Scientist: Which surface of this Bacillales chorismate mutase does the binder cover?

Colleague: A mostly helical patch and a neighbouring loop, with both hydrophobic and charged side chains. Every structure and binding outcome here is computed, not measured.

Scientist: The target is: MENINLEDVRNSIDQVDSELMKLLSKRFELTEKVGIYKAANNLMAQDTIRESEKFDKLILLSEKNGLNSEYALKIFRCIMDMAISRHQEIQGGIRGTETSNGQPDVGTGNLTPHS

The starting binder is: NPYERLLGDLQALLDTFDLAPETEREVRRDMRRIRAFRKAHEERLARIERGEFGGSEAEKFANRQAAARAEGDFLHEIHVNIAKYRRLGRERAQ

This is the structural model for those sequences.
């Protein structure tokens, strides 16, 4: 039976966290496109029927991968809530989101914020 | 229909496991909660469309979003509970 090295395990966890951040970033890029589509088609940010189907799939996926299903459901509720919140911002995209008629027109040299 | 699917999942738990008495009571309570919430939610949507909370399309849209939030929270809670009941049922069977 092999003794663990705590520092090595912590380094491995940090590497997993790095990969998680990359996957989450990609996921939010994809849901951004969904949010734009929903806003353009007057669809509500939250589709509870689709959410319930997603939770069913997440339970199966968590079991297949050995992740506690309660953890998976709680984690993904948070992830999906953030996506829904962002979609609601896009729907309320008053003045601040799409002024692209070919001009940088926030009026002043307000250069790129972060984004 | 998510309500019928979740009710079926809860019934399957009762049929599959010899649950602890308090867990069985929670399962049956959740089945009652699902039926009550579905009825109340359907009525809430009907009242929104009748304009009882504001008749403009913007007002109706905002009210639909709030109703969807409440429904999503409820359905998620039931999913989490079902995962818990399955875990407890499996542990008791060991």
């Amino acid at each position: 039976m092999e003794n663990i090295n705590l520092e090595d395990v912590r380094n491995s966890i940090d590497q997993v966290d790095s990969e998680l951040m990359k996957l989450l970033s990609k996921r939010f890029e994809l849901t951004e496109k969904v949010g734009i589509y929903k806003a353009a088609n007057n669809l509500m940010a939250q589709d509870t029927i689709r959410e319930s189907e997603k939770f069913d799939k997440l339970i199966l996926l968590s079991e297949k991968n050995g992740l506690n299903s309660e953890y998976a459901l709680k984690i993904f509720r948070c992830i999906m809530d953030m996506a829904i919140s962002r979609h609601q911002e896009i729907q309320g995209g008053i003045r601040g989101t799409e002024t692209s008629n070919g001009q940088p027109d926030v009026g002043t040299g307000n250069l790129t914020p972060h984004s | 229909n998510p309500y019928e699917r979740l009710l079926g999942d809860l019934q399957a738990l009762l049929d599959t496991f010899d649950l602890a008495p308090e867990t069985e009571r929670e399962v049956r309570r959740d089945m009652r909660r699902i039926r009550a919430f579905r009825k109340a939610h359907e009525e809430r949507l009907a009242r929104i469309e009748r304009g009882e909370f504001g008749g403009s399309e913007a007002e109706k849209f905002a009210n639909r979003q709030a109703a969807a939030r409440a429904e999503g929270d409820f359905l998620h809670e039931i999913h989490v509970n079902i995962a818990k009941y399955r875990r407890l049922g499996r542990e008791r069977a060991q």

Does the first step, R to L at position 69, H to N at 76 and R to E at 87, cost affinity?

Colleague: Yes, predicted affinity falls sharply. Binder R69 and R87 originally form salt bridges with target D81 and E70, while H76 rests against target F55 and R77. The variant has no reliable docked position, so no single substitution can be blamed.

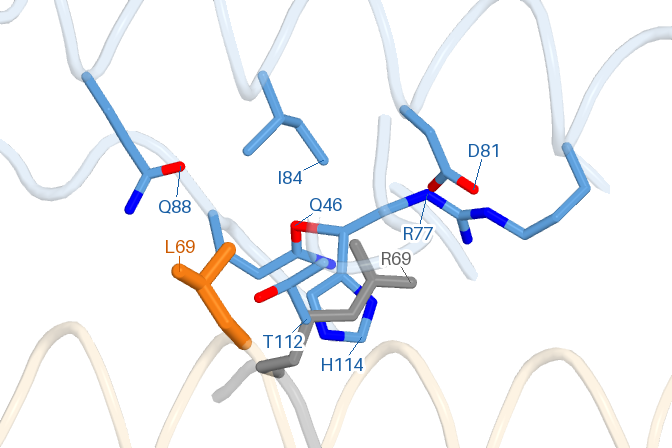
R to L at position 69 near target R77 and D81, with the old side chain gray, the new orange and target residues blue. These views use one predicted model apiece and draw its polar contacts as dashes; the description keeps to bonds found in a majority of the models.

Scientist: What would you expect from N to Q at 63, Q to E at 65 and H to Y at 76?

Colleague: Expect stronger binding; this becomes the working design. Binder Y76 gives up histidine's hydrogen bond to the target L73 backbone but packs against F55, L73, K74 and R77. Position 63 stays off the interface, and 65 still touches target M44. The larger ring may explain the gain, though it isn't tested alone.

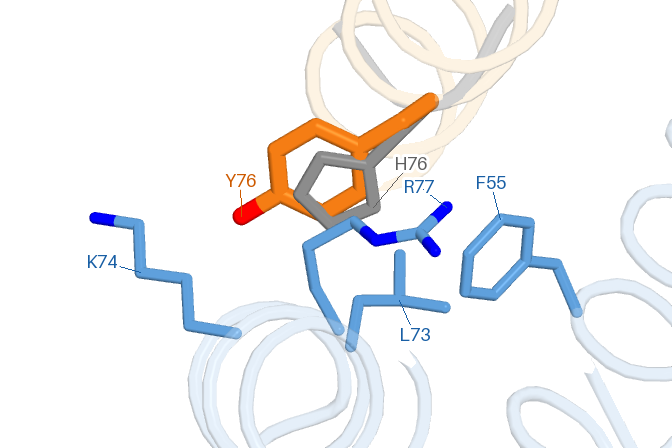
H to Y at position 76, with target F55, L73, K74 and R77.

Scientist: Does E to D at 65 damage the interface?

Colleague: Yes, predicted binding suffers badly. Binder E65 lies against target M44, whereas aspartate only grazes M44 and Q88. The charge is unchanged, so reach probably matters.

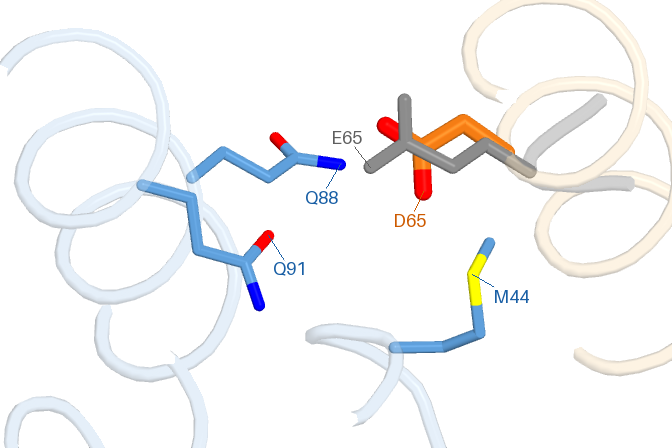
E to D at position 65, with target M44 and Q88.

Scientist: Weaker or stronger with R to K at 64, L to M at 75 and H to M at 79?

Colleague: Much weaker, by prediction. Binder positions 64 and 75 keep their contacts. M79 still meets target F55 but loses histidine's hydrogen bonds to S52 and D56, a plausible cause among the three changes.

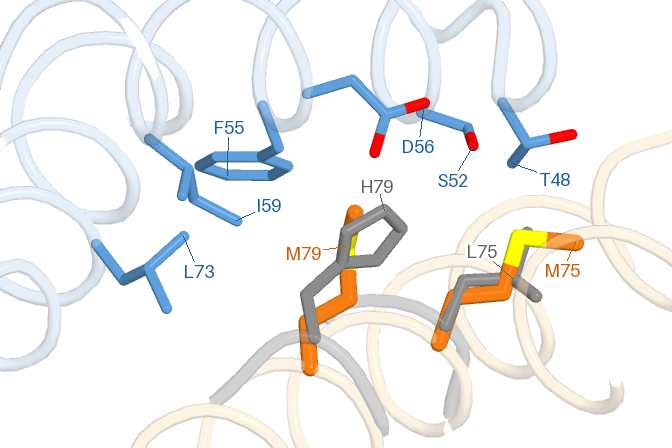
H to M at position 79 and L to M at 75, with target T48, S52, F55 and D56.

Scientist: Does I to V at 34 leave less affinity?

Colleague: No, predicted affinity is about the same. Neither residue, on the binder's second helix, makes steady contact with the target. We keep isoleucine.

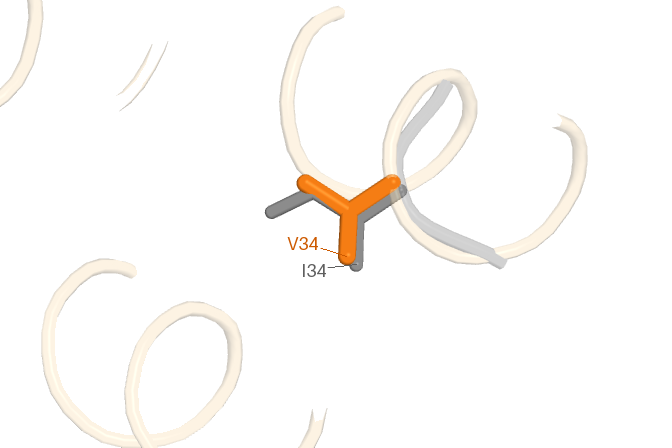
I to V at position 34, with no target residue close enough to draw.

Scientist: What about R to H at 5, A to I at 83 and R to I at 87?

Colleague: Expect weaker binding. Binder I83 gains packing against target I59, S69 and L73, and H5 hydrogen-bonds to target D56. But the arginines' salt bridges to D56 and E70 disappear, and binder V80 trades target L73 for E70. Those losses may outweigh the added packing.

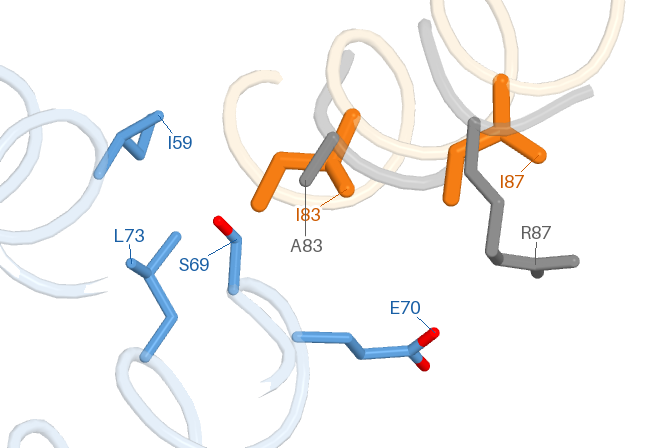
A to I at position 83 and R to I at 87, with target I59, S69, E70 and L73.

Scientist: Is the interface harmed by A to R at 68, E to S at 71 and H to Y at 79?

Colleague: Yes, severely in the prediction, which finds no convincing bound arrangement. In the working design, binder E71 hydrogen-bonds to target T48, and H79 to S52 and D56. Disturbing these bonds or crowding position 68 could be responsible.

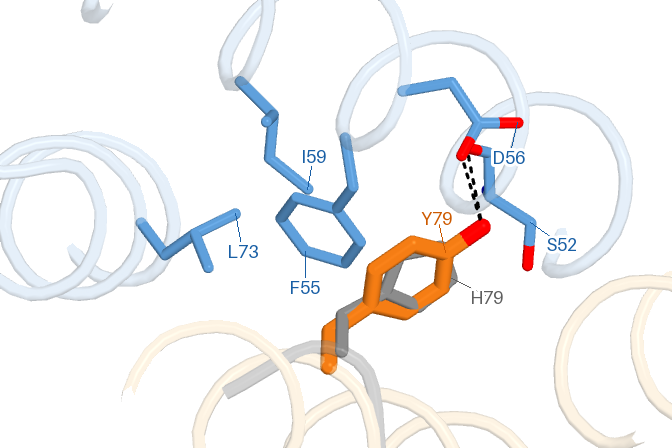
H to Y at position 79, with target S52, F55 and D56.

Scientist: Stronger or weaker with R to K at 90?

Colleague: Neither, as modelled. Lysine preserves the salt bridge to target E63, which binder R86 also joins. Either positive side chain seems to serve, and R90 stays.

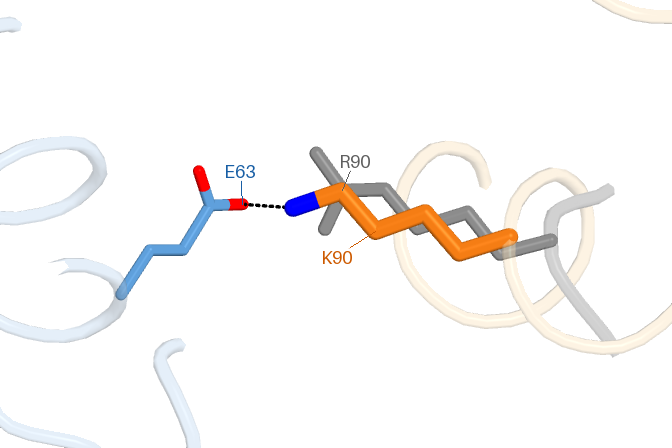
R to K at position 90, with target E63.

Scientist: Is affinity lower with G to R at 8, F to R at 61 and K to R at 84?

Colleague: No, predicted affinity holds, and the working design stands. Binder position 8 makes no steady contact, and 84 still packs against target E70. Position 61 loses target M44 while binder R86 gains a salt bridge to target E63, so effects may cancel.

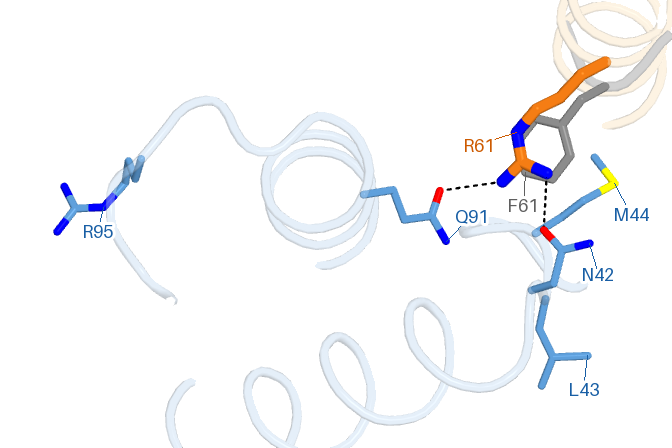
F to R at position 61, with target N42, L43 and M44.

Scientist: What should I expect from K to W at 84?

Colleague: Weaker binding is predicted. Both side chains pack against target E70, so contacts alone don't explain it. A flexible, positive residue may suit that acidic neighbour better.

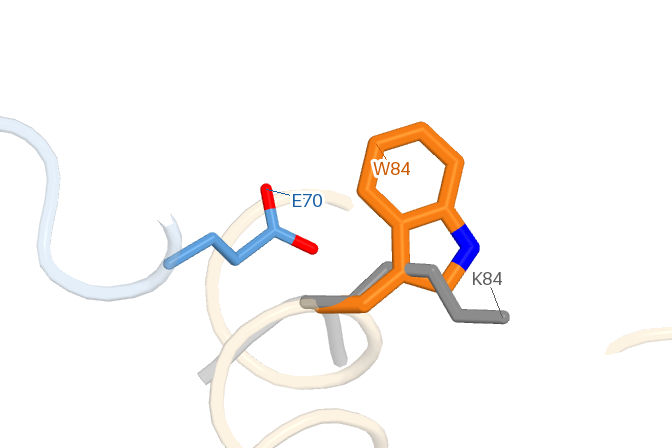
K to W at position 84, with target E70.

Scientist: Does D to H at 9 hurt the interface?

Colleague: No, it is predicted to help, and it joins the working design. Binder D9, on the first helix, puts a negative charge beside target D56. Histidine instead packs and hydrogen-bonds there, apparently turning repulsion into attraction. Binder R5 also gains contacts with target S52 and E53, and A83 with target I59.

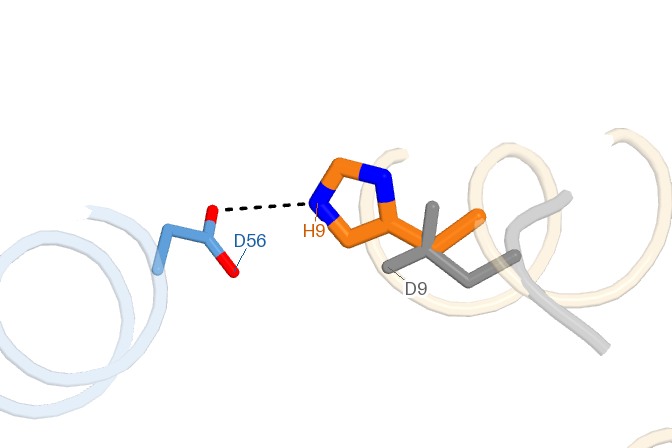
D to H at position 9, with target D56.

Scientist: With H9 in place, weaker or stronger with E to D at 65?

Colleague: Weaker, the model says. Aspartate again only brushes target M44 and Q88, and binder F61 loses M44 too. The shorter side chain seems to loosen the hold on this loop.

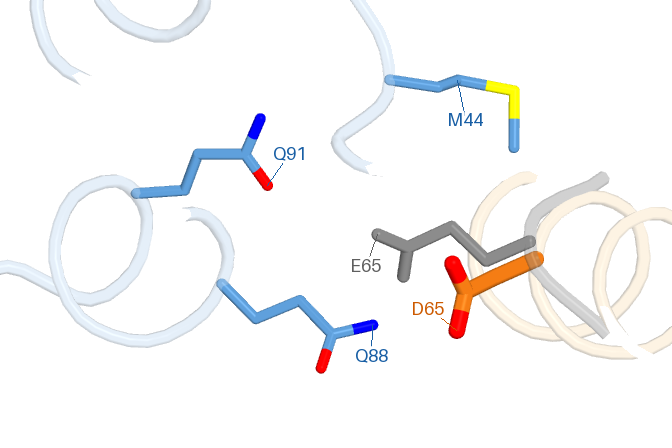
E to D at position 65, with target M44 and Q88.

Scientist: Do F to Q at 61, R to W at 64 and H to L at 79 reduce affinity?

Colleague: Yes, predicted affinity is far lower. Binder positions 61, 64 and 65 all lose target M44. L79 packs against target S52 and F55, but its side chain cannot hydrogen-bond. Either loss could matter.

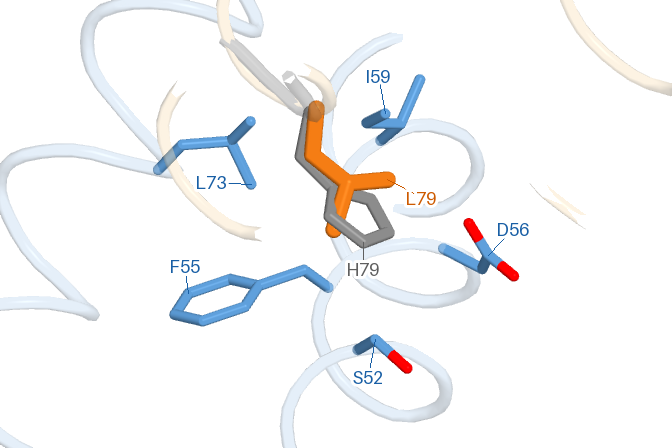
H to L at position 79, with target S52, F55 and D56.

Scientist: What would G to K at 72 do?

Colleague: Expect much weaker binding. Binder G72 only skims the target. Lysine reaches target E51 and forms a salt bridge with D81, but sits against positive R77, while binder F61, R64 and E65 all lose target M44. Its bulk may prise the surfaces apart.

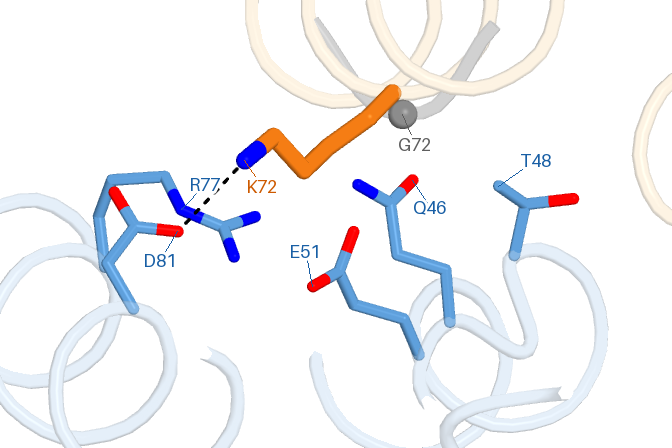
G to K at position 72, with target E51, R77 and D81.

Scientist: Does binding suffer with E to R at 71, R to F at 87 and R to Y at 90?

Colleague: Yes, the predicted loss is large. Binder R71 keeps the hydrogen bond to target T48, but the aromatic replacements give up salt bridges to target E70 and E63. Those are plausible causes, though the charge reversal at 71 may contribute.

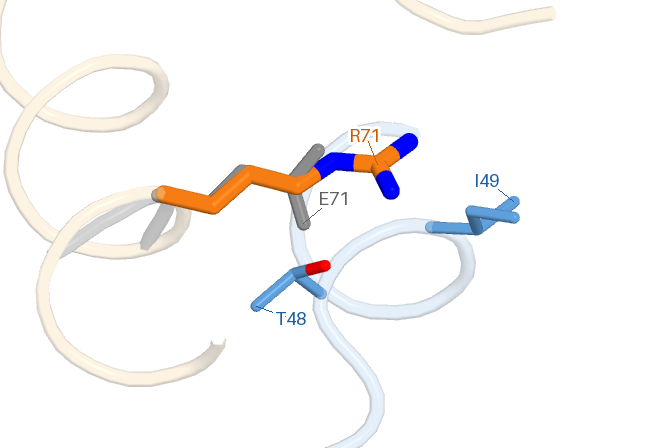
E to R at position 71, with target T48 and I49.

Scientist: Weaker or stronger with A to V at 68?

Colleague: Neither, by prediction. Valine packs against target M44 and Q46, which alanine only grazes, but binder F61 loses M44. It looks like an even trade, so alanine stays.

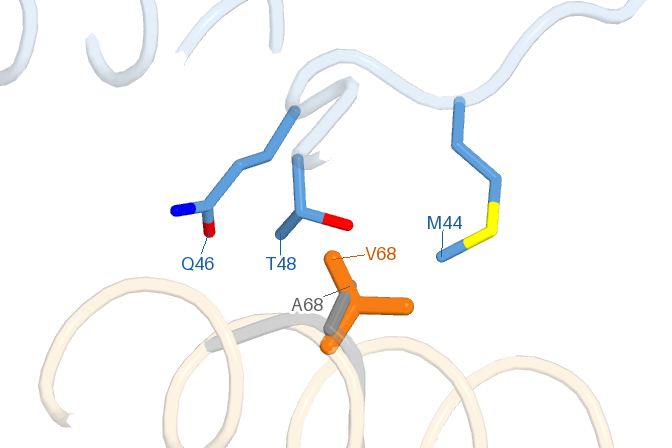
A to V at position 68, with target M44, Q46 and T48.

Scientist: Which design comes out best overall?

Colleague: The one carrying H9, Q63, E65 and Y76, predicted to bind far better than the start, with a confidently modelled interface: NPYERLLGHLQALLDTFDLAPETEREVRRDMRRIRAFRKAHEERLARIERGEFGGSEAEKFAQREAAARAEGDFLYEIHVNIAKYRRLGRERAQ

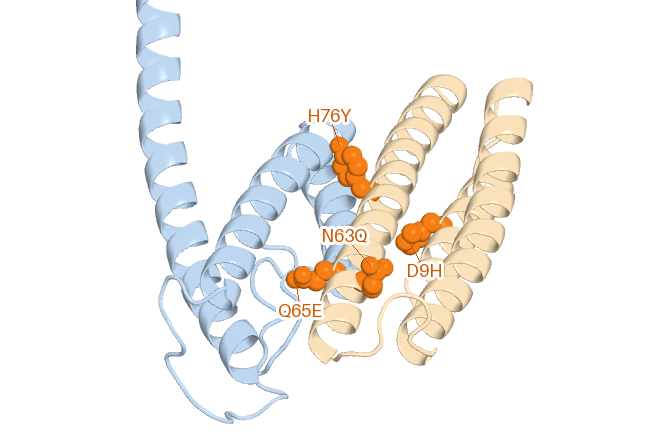
The final complex, with the target pale blue, the binder pale orange and changed side chains as orange spheres.

Scientist: So what does this target want from a binder?

Colleague: The predictions favor hydrogen-bonding partners around target S52 and D56, supplied by binder R5, H9 and H79. They favor a broad ring at binder 76 against target F55 and L73, and positive side chains at 84, 86, 87 and 90 facing target E63 and E70. Binder E71 holds target T48, and F61, R64 and E65 cover target M44. Support for 5, 71, 76, 79 and 87 comes from combined substitutions, so it is less certain.

They disfavor aspartate at binder 9 or 65, tryptophan at 84, and lysine in place of the tiny G72, where even a new salt bridge doesn't make up for what is lost.